# Reshaping a nanobody against Bgt-51729

The target was Bgt-51729, from the powdery mildew fungus Blumeria graminis: MKFLGAASTGAITSLLLLVPAALGTQVYTCYRSQPLSKALIDDLARYATADQVYENDPGYGDRQVHKTHRFSKNKDATGSVDYLIQIVGPQNTIMVFEYSSHSWLECPLS

The starting binder was a 113-residue nanobody: QVQLQESGGGLVQPGGSLRLSCAASGTIISMNFMGWYRQAPGKERELVASIEPRGSTHYAESVEGRFTISRDNVKNTLYLQMNSLKPEDTAMYYCRDLDSESWGQGTQVTVSS

Backbone model:
Amino acid sequence: MKFLGAASTGAITSLLLLVPAALGTQVYTCYRSQPLSKALIDDLARYATADQVYENDPGYGDRQVHKTHRFSKNKDATGSVDYLIQIVGPQNTIMVFEYSSHSWLECPLS
Amino acid sequence: QVQLQESGGGLVQPGGSLRLSCAASGTIISMNFMGWYRQAPGKERELVASIEPRGSTHYAESVEGRFTISRDNVKNTLYLQMNSLKPEDTAMYYCRDLDSESWGQGTQVTVSS
């Protein structure tokens, strides 16, 4: 099975994943872009507002999304990447998403 | 290697204005997510203004309407125009490249009556 073919993958991917863990720094790990540090996301989450919660946002109707903040960062040769920060639930949990191919993909904290 | 150098701080009376500058090398300010932070004695650093690569700006509630972030692509320099300054704006101000998470050395702003 060639799911591992081009990435062969694991060597390069494994090294990238290990660097944040070796430094002890928590990061949000996204699909297409470089990891986002927890410290940066905490700072940007302070900009979140209640007036930009939309039906197409992830978890709409399933989680209580209180506030959102949207921002973009440049990526190398592929242009910019759009991100969404959500503040959700009774404990104001931060969730982070990367926009790719018409959908918001979650960037788990690790 | 990203290097950021702030200038323009100083002592000013309440109601006054200052413009901070941040000269950059090793990064292109017009293409990067940039921000200004401040840290008052005994407090955590806080993000007070940011500008995205596409030009969108955001401000902390405490400074909105008084501070303006901008940039000069020719000089590769980030600015913070600070108007209607208050004693609570007294802090060390830092330029930051939010893409690389690099910090400048800081410039002191003191607002005293």

The target site had a helical side, with Leu40, Asp43, Leu44 and Tyr47, and a strand side, with His69 through Asn74, Ser80 and Asp82. Ser37 sat in a nearby loop. Every structure and outcome here was computed, and none was measured.

Changes were always made in the nanobody, numbered sequentially along its chain. Each variant was compared with its parent, the best design up to that point.

## 1. p.Glu52Asp

With p.Glu52Asp in CDR2, the nanobody was expected to be a weaker binder. Its Glu52 had rested against target Phe71 and hydrogen-bonded to the backbone of target Ser72. The variant had no reliable pose, so perhaps the shorter acid fell short in this version of the loop.

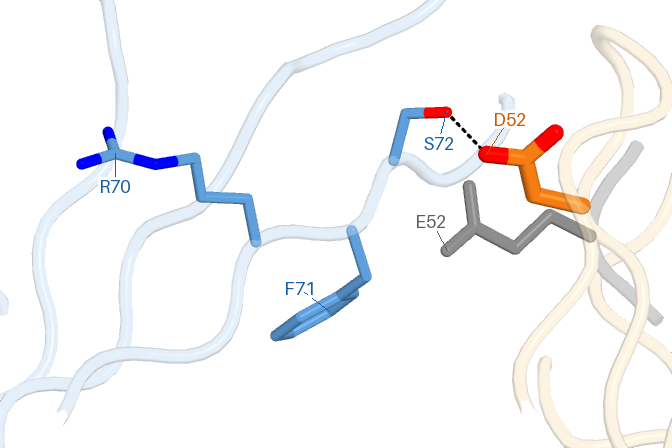
p.Glu52Asp beside target Phe71 and Ser72, with the old side chain gray, the new one orange and target residues blue. Throughout, dashed lines are the polar contacts of just the one model drawn; a bond that most other predictions lack is treated as absent in the text.

## 2. p.Glu52Val/p.Tyr59Phe/p.Leu98Ala

Under p.Glu52Val/p.Tyr59Phe/p.Leu98Ala, the modelled interface deteriorated, leaving the pose uncertain. Valine could not supply the side-chain hydrogen bond to target Ser72, and alanine offered target Leu40 less surface. Binder Tyr59 had only grazed target Tyr47. No single change could be blamed.

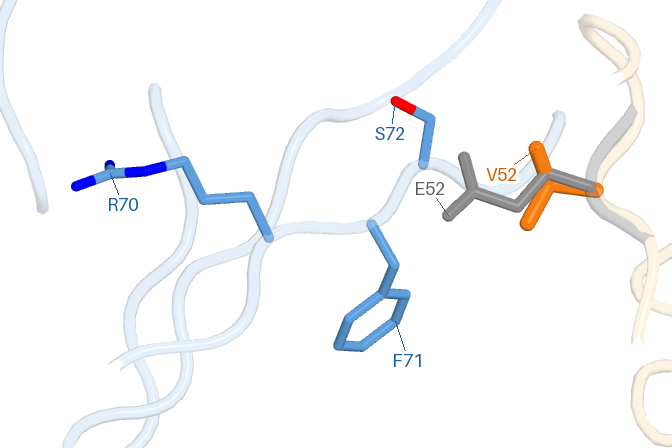
p.Glu52Val, overlaid on the parent's pose, near target Phe71 and Ser72.

## 3. p.Asp99Ser

In CDR3, p.Asp99Ser was predicted to diminish binding. The aspartate had lain against target Lys73 in a salt bridge. Neutral serine could not pair charges, which may be why no convincing pose emerged.

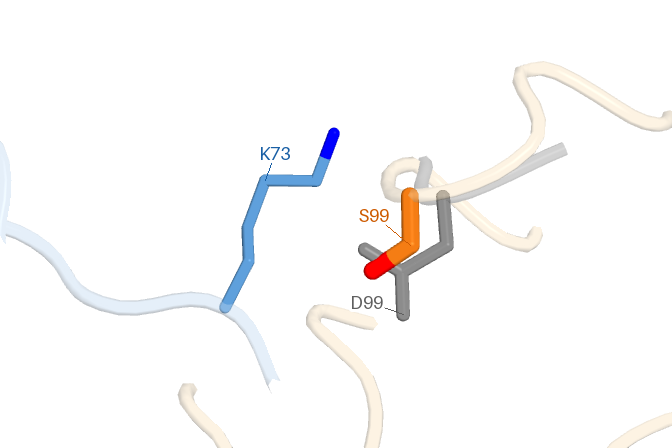
p.Asp99Ser beside target Lys73.

## 4. p.Ser50Arg/p.Leu98Phe/p.Asp99Val

The combination p.Ser50Arg/p.Leu98Phe/p.Asp99Val gave a weaker predicted binder that could not be placed confidently. It enlarged the serine that hydrogen-bonded to target Tyr47, put a ring where leucine met target Leu40, and removed the charge facing target Lys73. Any of these might have mattered.

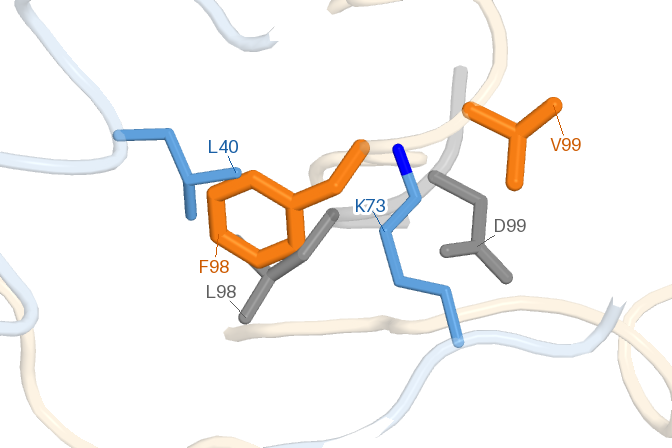
p.Leu98Phe and p.Asp99Val with target Leu40 and Lys73.

## 5. p.Arg54Trp/p.Tyr59Phe/p.Leu98Phe

For p.Arg54Trp/p.Tyr59Phe/p.Leu98Phe, the modelled interface deteriorated and the pose became unreliable. In CDR2, Arg54 had hydrogen-bonded to target Ser80 and formed a salt bridge with target Asp82. Losing its charge was a plausible cause, though the two new phenylalanines could have contributed.

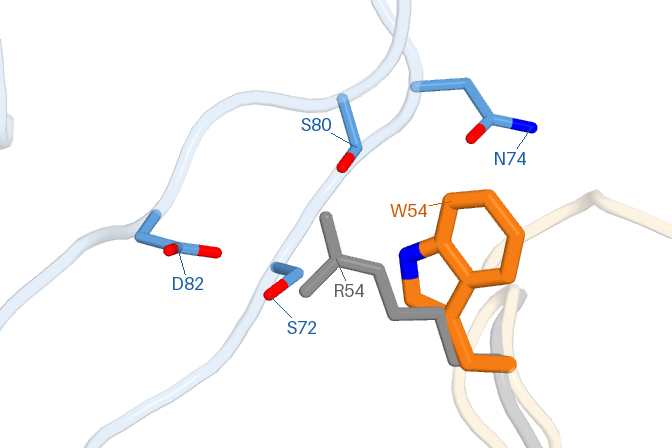
p.Arg54Trp, overlaid on the parent's pose, near target Ser80 and Asp82.

## 6. p.Asp99His

The change p.Asp99His was predicted to diminish binding, with no dependable pose. Like serine, histidine lacked a negative charge for target Lys73, suggesting that polarity alone was not enough.

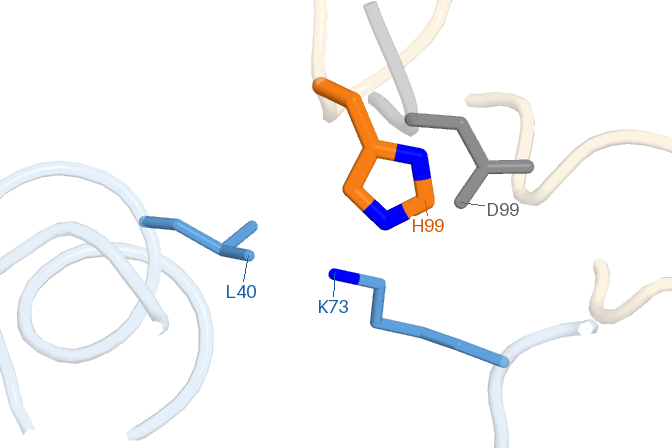
p.Asp99His near target Leu40 and Lys73.

## 7. p.Arg96His

A nanobody carrying p.Arg96His was expected to be a weaker binder. This CDR3 arginine had formed a salt bridge with target Asp43. Histidine, shorter and mostly neutral, was probably a poor substitute, although the uncertain pose left that open.

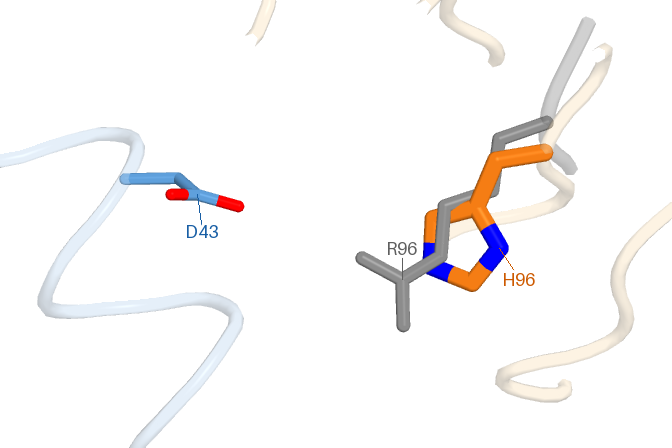
p.Arg96His beside target Asp43.

## 8. p.Asn32Ser/p.Arg54Ser/p.His58Tyr

Together, p.Asn32Ser/p.Arg54Ser/p.His58Tyr made the modelled interface deteriorate, and no pose was trustworthy. Asn32 in CDR1 had merely brushed target Asn74, while His58 in CDR2 had nestled against target Tyr47 and His69. The charge facing target Asp82 was gone again, but its effect was not isolated.

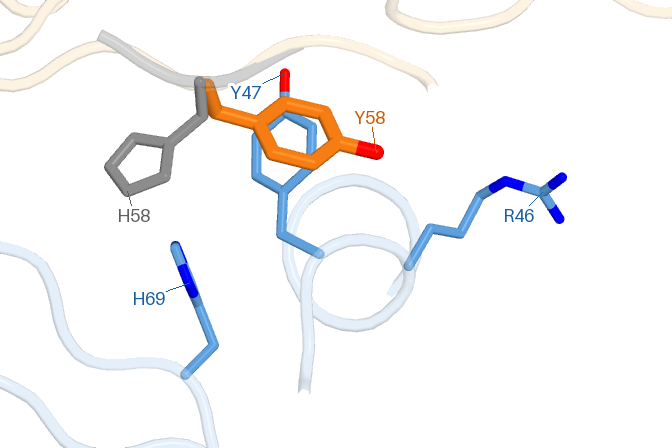
p.His58Tyr, overlaid on the parent's pose, near target Tyr47 and His69.

## 9. p.Pro53Leu

In CDR2, p.Pro53Leu was predicted to boost binding greatly. The proline had packed against target Lys73 and Asn74, whereas leucine only skimmed target Asn74 and Ser80. The gains lay elsewhere: binder Asn32 settled against target Asn74, and binder Arg54 hydrogen-bonded to target Ser72. Proline restricts the backbone, so removing it may have let the loop fit better. This variant became the parent.

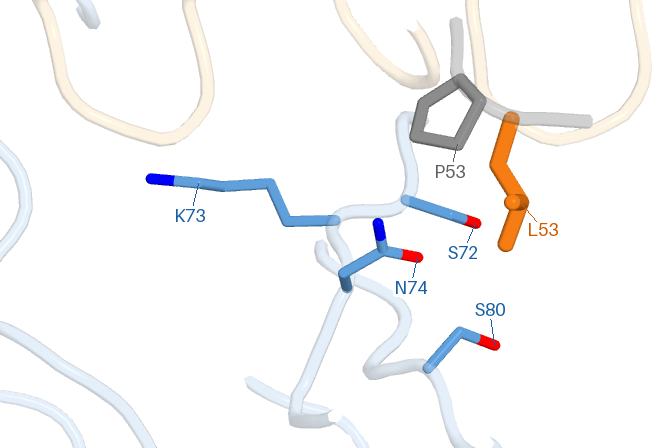
p.Pro53Leu among target Ser72, Lys73, Asn74 and Ser80.

## 10. p.Leu98Gly

With p.Leu98Gly, the modelled interface deteriorated sharply and the pose was no longer credible. This CDR3 leucine had made a hydrophobic contact with target Leu40. Glycine removed that surface and may also have loosened the loop.

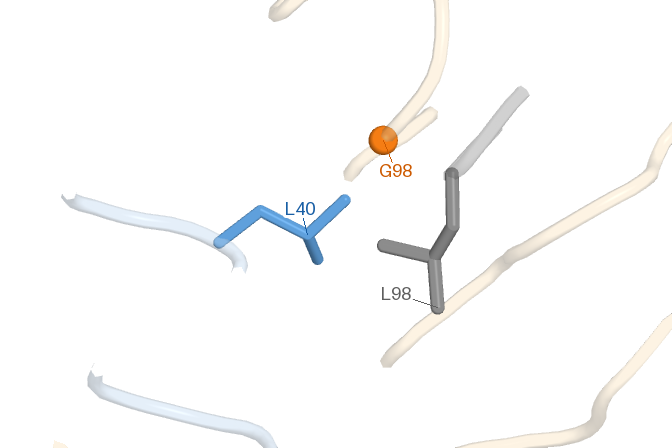
p.Leu98Gly beside target Leu40.

## 11. p.Arg96Leu

The p.Arg96Leu variant was expected to be a much weaker binder, without a reliable pose. In this parent, the arginine had hardly reached target Leu40 and Asp43, so direct contacts did not explain the drop. It may have supported CDR3 or supplied a useful charge near the target's acid.

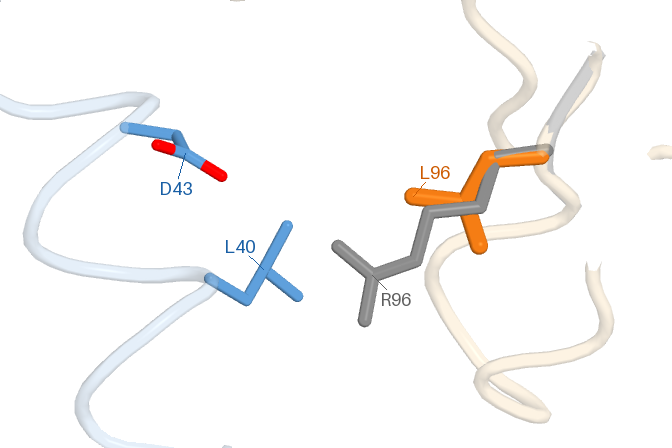
p.Arg96Leu, overlaid on the parent's pose, near target Leu40 and Asp43.

## 12. p.Ser30Asp/p.Asn32Ser/p.Ser100Thr

With p.Ser30Asp/p.Asn32Ser/p.Ser100Thr, the modelled interface improved. Both original CDR1 residues had hydrogen-bonded to target Asn74, yet their replacements only brushed it. Position 100 in CDR3 made no lasting target contact before or after. The contacts did not account for the gain, and all three changes entered the new parent together.

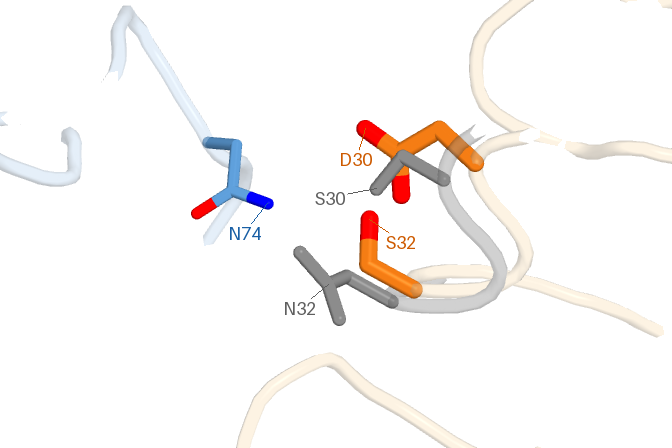
p.Asn32Ser and p.Ser30Asp beside target Asn74.

## 13. p.Phe33Tyr/p.Arg54Gln/p.Glu101Trp

The set p.Phe33Tyr/p.Arg54Gln/p.Glu101Trp was predicted to diminish binding severely, leaving no convincing pose. It added a hydroxyl to the CDR1 ring that met target Leu44, Phe71 and Lys73. It also neutralized the partner of target Asp82 and replaced the CDR3 glutamate that hydrogen-bonded to target Ser37. Their separate costs remained unknown.

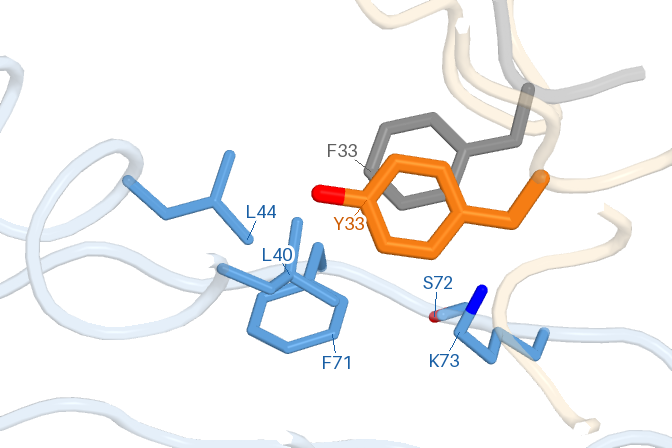
p.Phe33Tyr among target Leu44, Phe71 and Lys73.

## 14. p.Phe33Gln

On its own, p.Phe33Gln gave a far weaker predicted binder. Glutamine kept contact with target Phe71 but lost target Leu44 and Lys73. Binder Asp99 also lost its salt bridge, and a new hydrogen bond from the backbone of binder Met31 to target Asn74 did not compensate. The broad, nonpolar ring apparently tied the two sides of the site together.

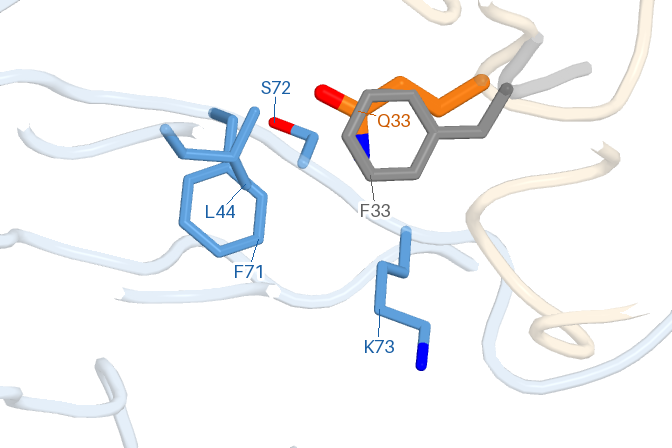
p.Phe33Gln among target Leu44, Phe71 and Lys73.

## 15. p.Asp30Thr/p.Glu52Leu/p.Leu53His

After p.Asp30Thr/p.Glu52Leu/p.Leu53His, the modelled interface deteriorated markedly and the pose was doubtful. In the parent, Asp30 had grazed target Asn74, Leu53 had packed against it, and Glu52 had leaned on target Phe71. Like valine earlier, leucine at 52 may have suited the target's polar backbone poorly, but neither was tried alone.

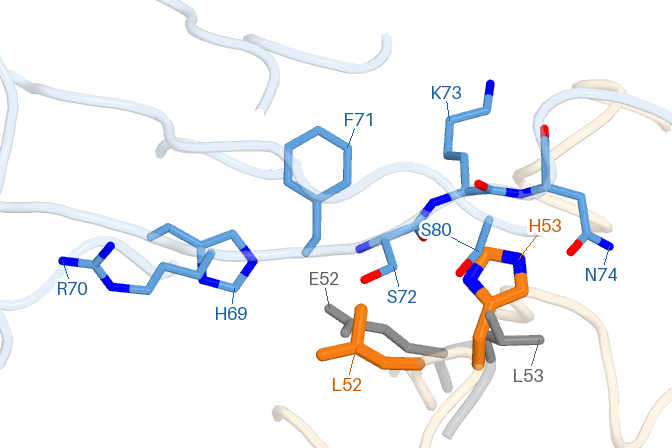
p.Leu53His and p.Glu52Leu along target His69 through Asn74.

## 16. p.His58Met

The change p.His58Met was predicted to diminish binding. Methionine still packed against target Tyr47 and His69, but binder Glu52 lost its contact with target Phe71. A flat ring may have positioned CDR2 better than a flexible chain.

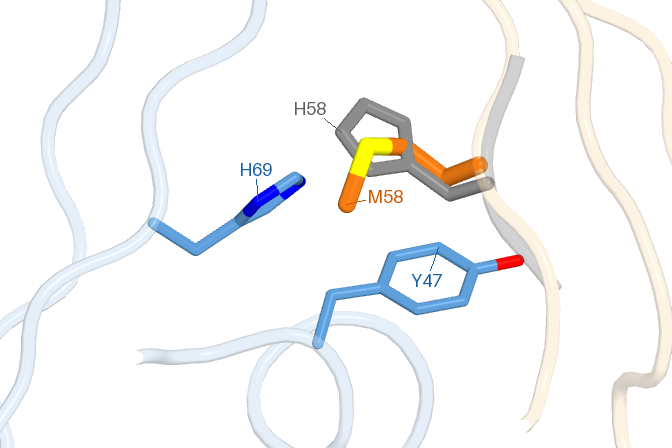
p.His58Met beside target Tyr47 and His69.

## 17. p.Glu52Asp

In this parent, p.Glu52Asp was expected to make a stronger binder. Glutamate had packed only against target Phe71; aspartate kept that contact, lay against target Ser72 and hydrogen-bonded to its backbone. Binder Asp30 and Ser32 closed on target Asn74, with Ser32 bonding to its backbone, although binder Ser50 lost its hydrogen bond to target Tyr47.

The same change had lowered predicted binding in variant 1. The intervening changes, perhaps the removal of Pro53, seemed to have brought the shorter acid within reach. This variant became the parent.

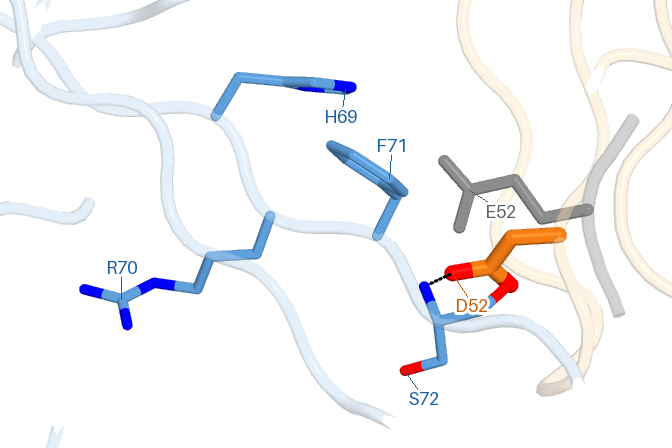
p.Glu52Asp beside target Phe71 and Ser72.

## 18. p.Asp99Leu

With p.Asp99Leu, the modelled interface deteriorated. Leucine preserved the packing against target Lys73 but lost the salt bridge. Alongside serine and histidine, it pointed to negative charge as what this position needed.

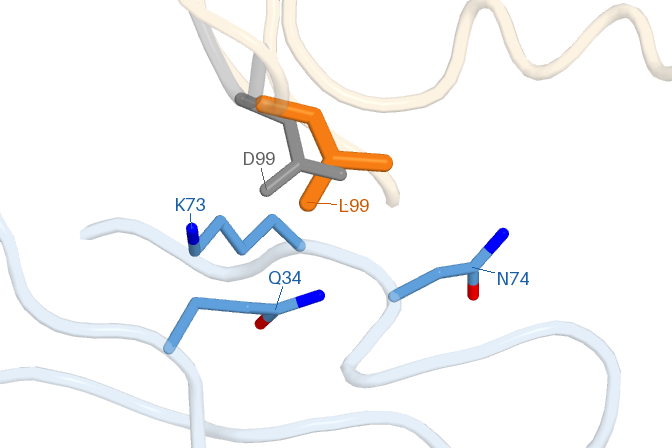
p.Asp99Leu near target Lys73 and Asn74.

## What the predictions favor for this target

Variant 17 was the best design overall, with a confidently modelled interface and far stronger predicted binding than the start. It carried p.Ser30Asp/p.Asn32Ser/p.Glu52Asp/p.Pro53Leu/p.Ser100Thr.

Its sequence was: QVQLQESGGGLVQPGGSLRLSCAASGTIIDMSFMGWYRQAPGKERELVASIDLRGSTHYAESVEGRFTISRDNVKNTLYLQMNSLKPEDTAMYYCRDLDTESWGQGTQVTVSS

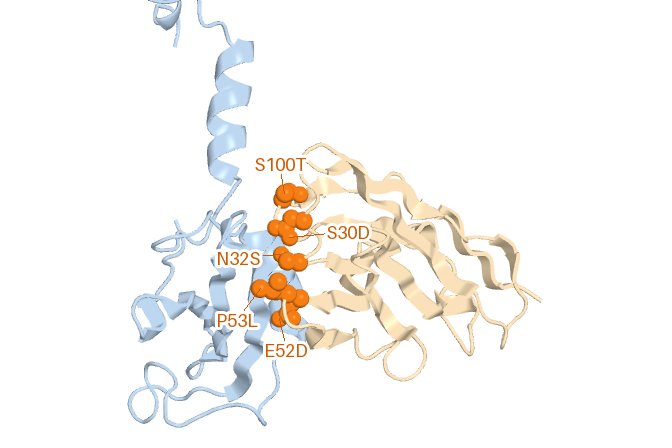
The final complex, with the target pale blue, the nanobody pale orange and the changed side chains as orange spheres.

On the helical side, the predictions favored hydrophobic and ring-shaped side chains in the binder: Phe33 spanning target Leu44, Phe71 and Lys73, Leu98 on target Leu40, and His58 against target Tyr47 and His69. The framework's Tyr37 and Leu47, never varied, met target Asp43, and binder Glu101 held target Ser37.

On the strand side, they favored complementary charges: binder Asp99 for target Lys73 and, on less direct evidence, binder Arg54 for target Asp82. They also favored a close polar fit, with binder Asp30 and Ser32 at target Asn74. Leu53 ended up bonded backbone to backbone with target Ser72, and the short acid at binder position 52 helped only in the later parent.

The predictions argued against proline at binder position 53, giving up the ring at 33 or 58, stripping the side chain from 98, and neutralizing 99. They also favored keeping binder Arg96, even though it made no steady contact in the final model.